Substitutions in a nanobody against a Sphingomonas phosphonate transporter

The target is a phosphonate transporter from an unclassified Sphingomonas, or possibly one domain of it: MSEASFETVAIGDLDGMTADERDALPYGVVGFGADTNVAIYNATEARMSGLDPSTVVGVPFFDAVGQCMNNFMVAQRFEDEAAIDDIIPYVLTLRMRPTKVRLRLLADQEIPYRYILIER

The starting nanobody (VHH), numbered sequentially along its chain: EVQLVESGGGLVQAGGSLRLSCAASGFSVSFAITYWYRQAPGKEREWVAAILLGGNTQYADSVKGRFTISRDNSKNTVYLQMNSLKPEDTAVYYCNVFYFENYTTLDEYWGQGTQVTVSS

Nothing here is measured in a laboratory: every structure and outcome is a computed prediction.

1. Engagement of the target by the L53V variant is predicted to wane. In CDR2 of the binder, L53 lies against the target's N71, F72 and M73. The shorter valine keeps N71 and M73 but no longer reaches F72, and the binder's Q58 loses its hydrogen bond to the backbone of target T93. Leucine's length and shape probably suit this loop better. The starting design remains the running best.

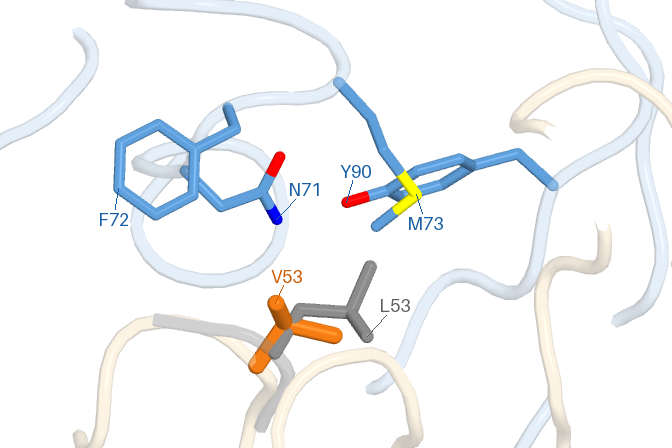
L53V beside target N71, F72, M73 and Y90, with the old side chain in gray, the new one in orange and target residues in blue. Dashes in these pictures mark polar contacts in a single prediction; the discussion ignores those that don't recur across predictions.

2. The predicted outcome of E108Y is a loss of binding to the target. The binder's E108, in CDR3, forms a salt bridge with target K100. Tyrosine still rests against that lysine but carries no negative charge, which suggests that contact alone cannot replace the charge pairing. E108 stays.

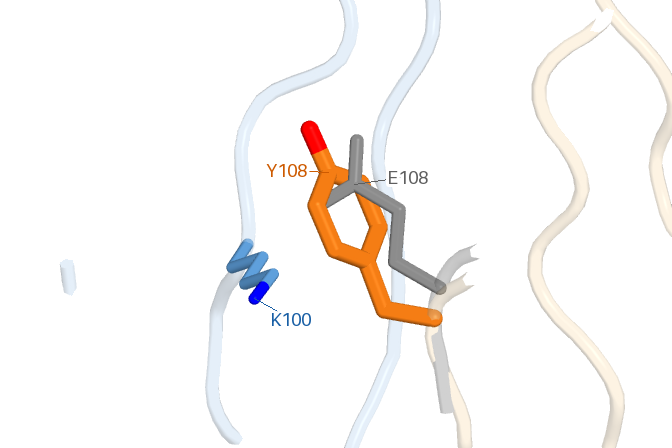
E108Y beside target K100.

3. I33T/L106M on the binder: predicted binding is up against the running best. In CDR1, I33 only grazes target V91 and T93, and threonine makes no lasting contact. In CDR3, methionine covers the same target strand as L106, at P89, Y90 and V91. Its flexible chain may fit there more comfortably, but the contacts do not explain the gain, and neither substitution can be credited alone. Both are carried forward.

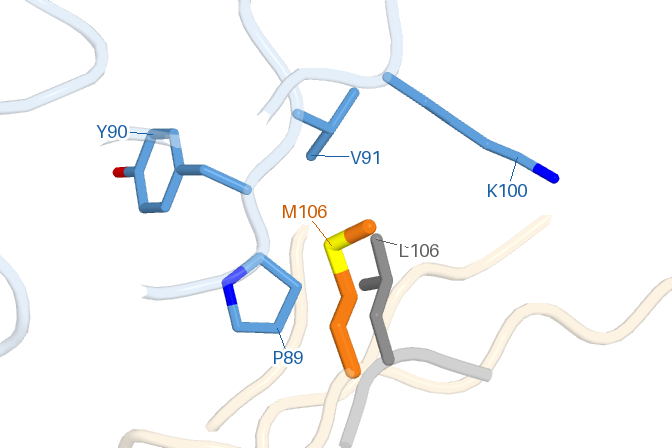
L106M beside target P89, Y90, V91 and K100.

4. The model estimates that N56T/Y103G diminishes binding. In the running best, Y103 of CDR3 leans on target F72, M73 and R77, whereas glycine only brushes M73 and I88. In CDR2, threonine loosens the contact that N56 makes with target Q67. Lost packing and a more flexible CDR3 are plausible causes, though the two substitutions cannot be separated. Neither is kept.

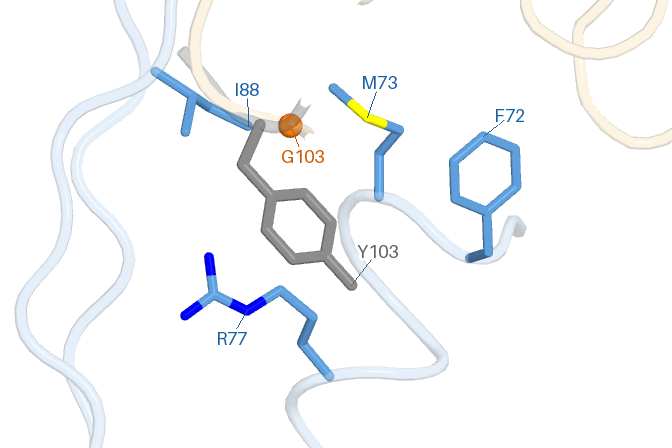
Y103G beside target F72, M73, R77 and I88.

5. Engagement of the target by the Y103H/E108N variant is predicted to fall sharply. The smaller histidine ring retains target M73 but gives up F72 and R77. Asparagine, shorter than glutamate and neutral, loses the salt bridge to target K100 and finds no stable partner. Given variant 2, the missing charge probably accounts for part of the loss. The running best is unchanged.

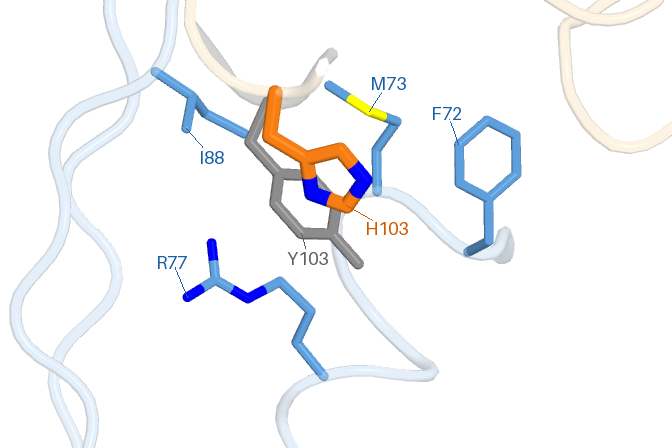
Y103H with target F72, M73, R77 and I88.

6. The computed outcome of Y35L/N56H is no real change in binding. The binder's Y35, in CDR1, touches target V91, T93 and P98 and hydrogen-bonds to T93, while leucine keeps only P98. Meanwhile, histidine at binder position 56 reaches target N70 as well as Q67, and the binder's Q58 gains a hydrogen bond to T93. The gains may offset the losses, or neither may matter much. The pair is not carried forward.

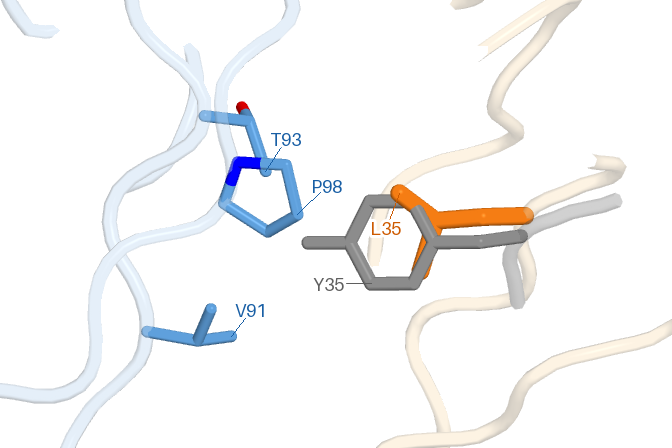
Y35L beside target V91, T93 and P98.

7. F98W/Y103F on the binder: predicted binding is down against the running best. In CDR3, F98 sits against target V91 and K100, but tryptophan holds only V91. The binder's M106 now touches K100, and its E108 loses the salt bridge. Phenylalanine at binder position 103, lacking the hydroxyl, keeps target F72 and M73 but not R77. The bulkier tryptophan may disturb the pairing with K100, although either substitution could be responsible. Both are dropped.

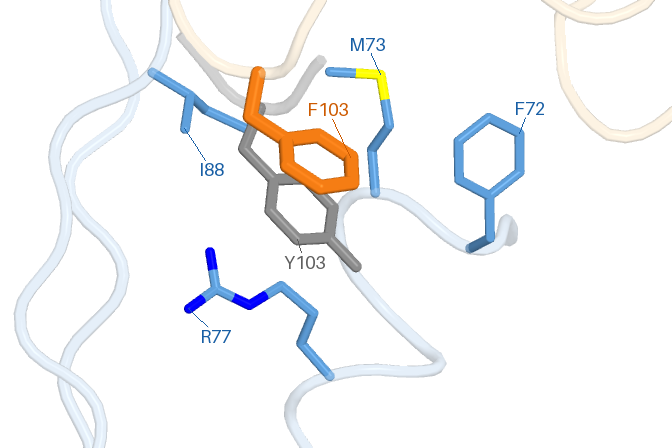
Y103F near target F72, M73, R77 and I88.

8. The model estimates that E108F greatly diminishes binding. It cannot place this variant on the target reliably, so there are no new contacts to read. Phenylalanine cannot form glutamate's salt bridge with target K100, and as with tyrosine, the absent charge is a likely cause. The binder keeps E108.

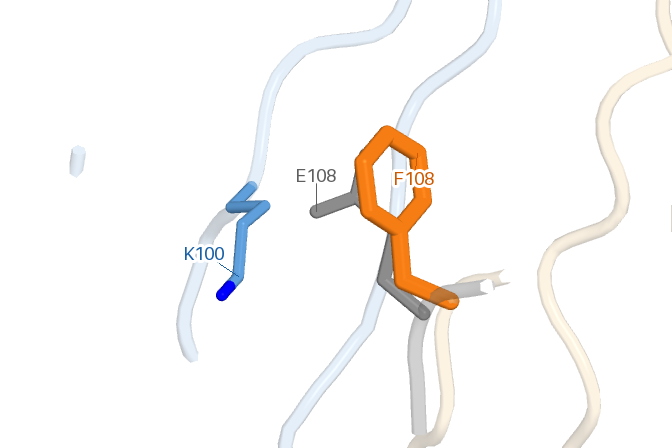
E108F with target K100.

9. Engagement of the target by the F31P/L53T variant is predicted to drop steeply. In the running best, F31 of CDR1 meets target F72, and L53 of CDR2 covers target N71, F72 and M73. The variant yields no trustworthy arrangement of the complex, so any explanation rests on chemistry. Proline removes an aromatic ring and constrains the backbone, while threonine is shorter and more polar than leucine. Together they may strip away the hydrophobic cover of F72. Neither is kept.

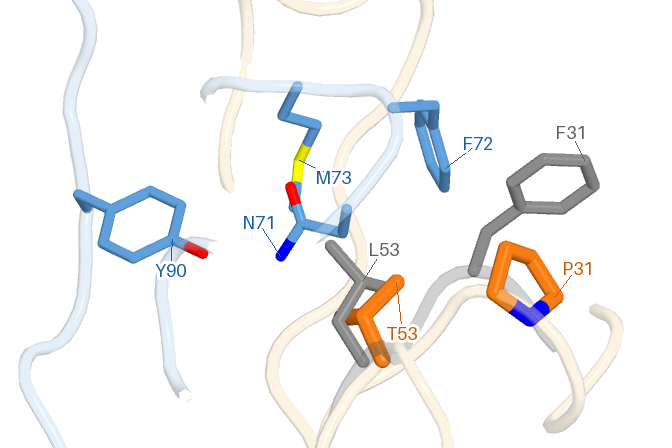
F31P and L53T with target N71, F72, M73 and Y90.

10. The predicted outcome of L53F is a large loss of binding. Phenylalanine touches target N71, F72 and M73 just as leucine does, while elsewhere the binder's Y103 loses contact with target R77. These contacts hardly explain so large an effect. Since the smaller valine also fares worse, the site seems to select for shape as well as hydrophobicity, and a rigid ring may shift the neighboring loops. L53 stays.

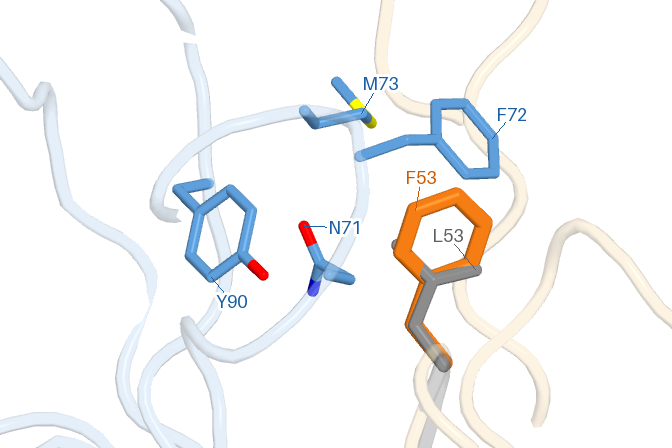
L53F beside target N71, F72, M73 and Y90.

11. Y103R on the binder: predicted binding is flat against the running best. Arginine gives up tyrosine's contacts with target F72 and M73 and stays against R77, bringing like charges close together. It also forms a salt bridge with target E81. That attraction plausibly balances the repulsion and the lost packing, so an aromatic ring does not appear essential here. The running best retains Y103.

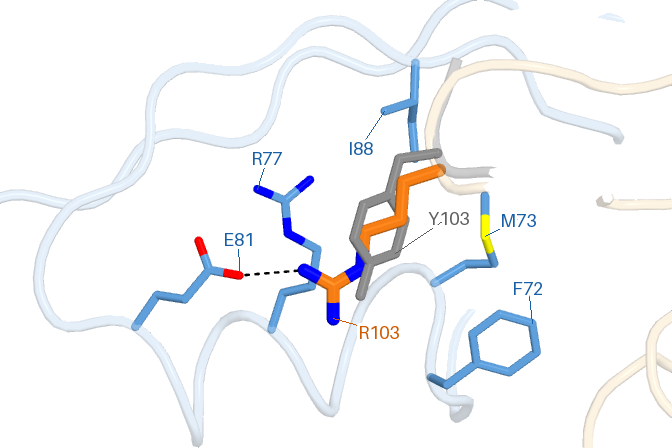
Y103R among target F72, M73, R77, E81 and I88.

12. The model estimates that Y59F/M106E severely diminishes binding. Binder position 59, in CDR2, has no consistent contact with the target as either residue. Glutamate at 106 abandons methionine's packing against target P89, Y90 and V91 and only skims K100. The binder's L52 gains contact with target Q67, but its Q58 loses the hydrogen bond to the T93 backbone and its Y103 parts from target R77. A charge on a largely hydrophobic patch is the likelier cause, though M106E is not tested alone. The pair is discarded.

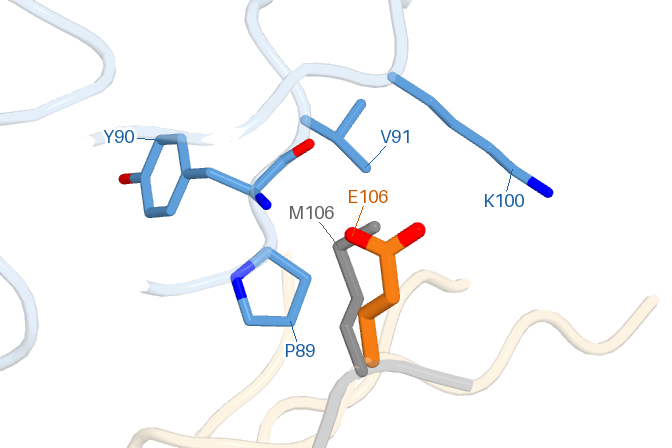
M106E near target P89, Y90, V91 and K100.

13. Engagement of the target by the N56S variant is predicted to persist essentially unchanged. Serine rests against target Q67 much as asparagine does. Together with the histidine in variant 6, this suggests that the CDR2 position accepts polar side chains of different sizes. The running best keeps N56.

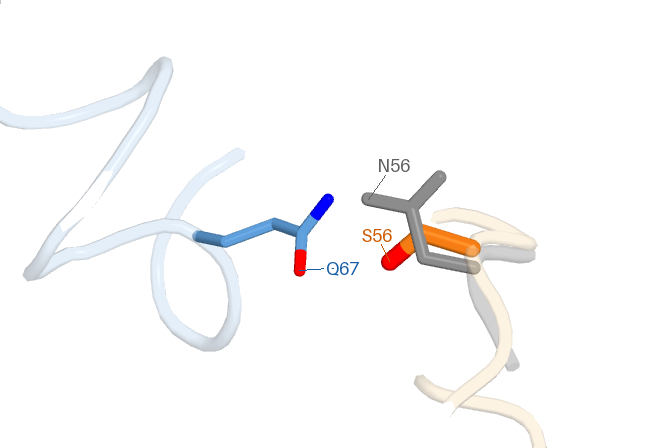
N56S beside target Q67.

14. The predicted outcome of T104Y is a gain in binding to the target. The binder's T104, in CDR3, makes only glancing contact with target P89. Tyrosine extends along the target strand, lying against D86 and I88 and forming a hydrogen bond to D86. It probably suits this spot because its ring can cover nonpolar surface while its hydroxyl can pair with an acidic side chain. T104Y joins the running best.

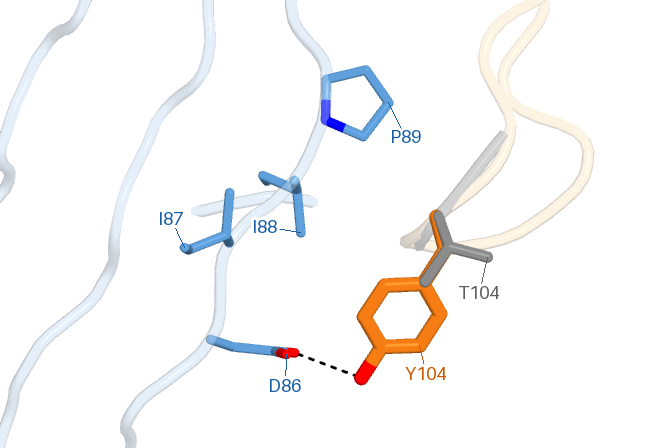
T104Y beside target D86, I87, I88 and P89.

15. L52V on the binder: predicted binding is level with the running best. Valine preserves this CDR2 residue's contacts with target C68 and T93. Elsewhere, the binder's framework Y37 meets target P98, the backbone of binder L53 hydrogen-bonds to target N71, and binder N56 hydrogen-bonds to the backbone of target Q67. The interface may simply settle around the smaller side chain, and added contacts need not mean stronger predicted binding. L52 is retained.

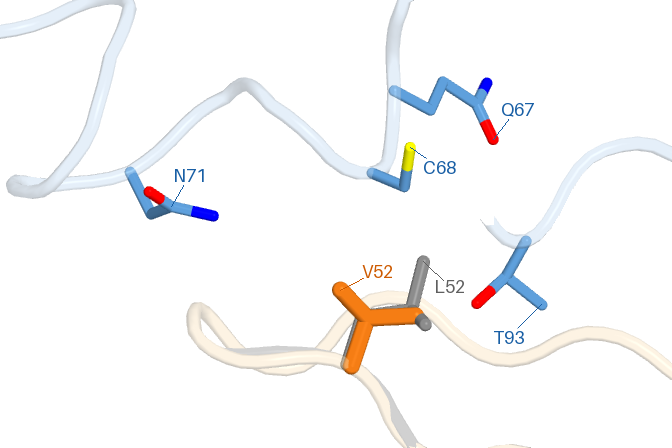
L52V near target Q67, C68, N71 and T93.

16. The model estimates that E108R greatly diminishes binding. No dependable structure of the complex emerges, so arginine's contacts are unknown. The substitution replaces the acidic partner of target K100 with a positive charge that would be expected to repel it. Every replacement tried at this position removes the negative charge, and every such variant fares worse, which points to the salt bridge. E108 stays.

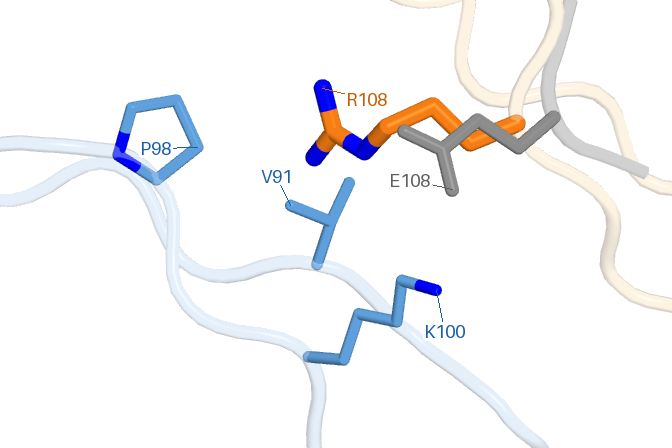
E108R, laid onto the earlier design's pose, with target V91, P98 and K100.

17. Engagement of the target by the F31L/N102V variant is predicted to weaken sharply. Leucine in CDR1 still touches target F72, while valine in CDR3 loses the faint contact that N102 has with target M73. These small changes do not account for the size of the loss. F72 may prefer an aromatic partner, or N102 may help shape the binder's loop, but this variant cannot distinguish the two. Neither substitution is kept.

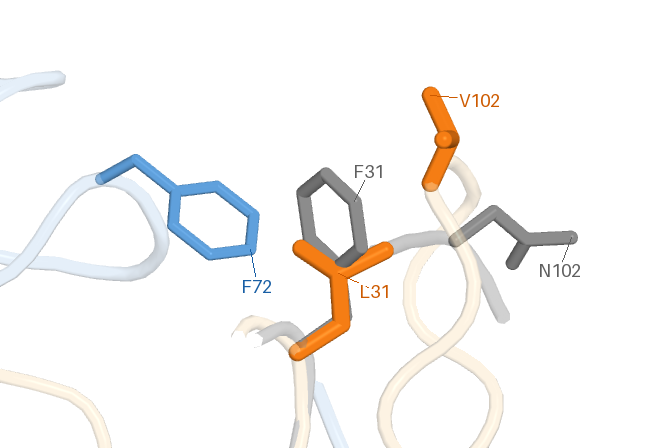
F31L and N102V with target F72.

The best design overall is variant 14, which carries I33T/T104Y/L106M. Its interface is modelled with confidence, and it is predicted to bind far better than the starting nanobody.

Its sequence: EVQLVESGGGLVQAGGSLRLSCAASGFSVSFATTYWYRQAPGKEREWVAAILLGGNTQYADSVKGRFTISRDNSKNTVYLQMNSLKPEDTAVYYCNVFYFENYYTMDEYWGQGTQVTVSS

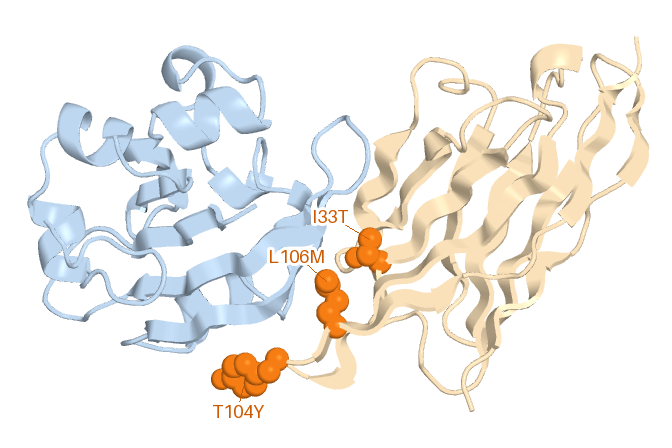
The whole final complex, with the target in pale blue, the binder in pale orange and the side chains of I33T/T104Y/L106M as orange spheres.

Against this target, the predictions favor a binder whose CDR3 follows the strand from D86 to V91 and pairs with the target's K100. The clearest requirement is glutamate at binder position 108, opposite that lysine. Tyrosine at 104, reaching target D86 and I88, is the only gain traced to a single substitution. Position 106 appears to need a hydrophobic side chain over target P89, Y90 and V91, with methionine favored in combination with T33. The binder's F98 lies against target V91 and K100, and its F100, never varied, against target M73 and Y90.

At the target's N71 to M73 loop, the predictions favor leucine at binder position 53 over both valine and phenylalanine. They also support keeping the binder's F31, though that evidence comes only from paired substitutions. There is more freedom elsewhere in the binder: valine at 52, serine at 56, arginine at 103 and the Y35L/N56H pair each leave predicted binding about the same.

The predictions argue against removing or reversing the charge at binder position 108 and against resizing L53. With less certainty, because each comes with a second substitution, they also disfavor an acidic residue at 106, tryptophan at 98, valine at 102, and glycine, histidine or phenylalanine at 103.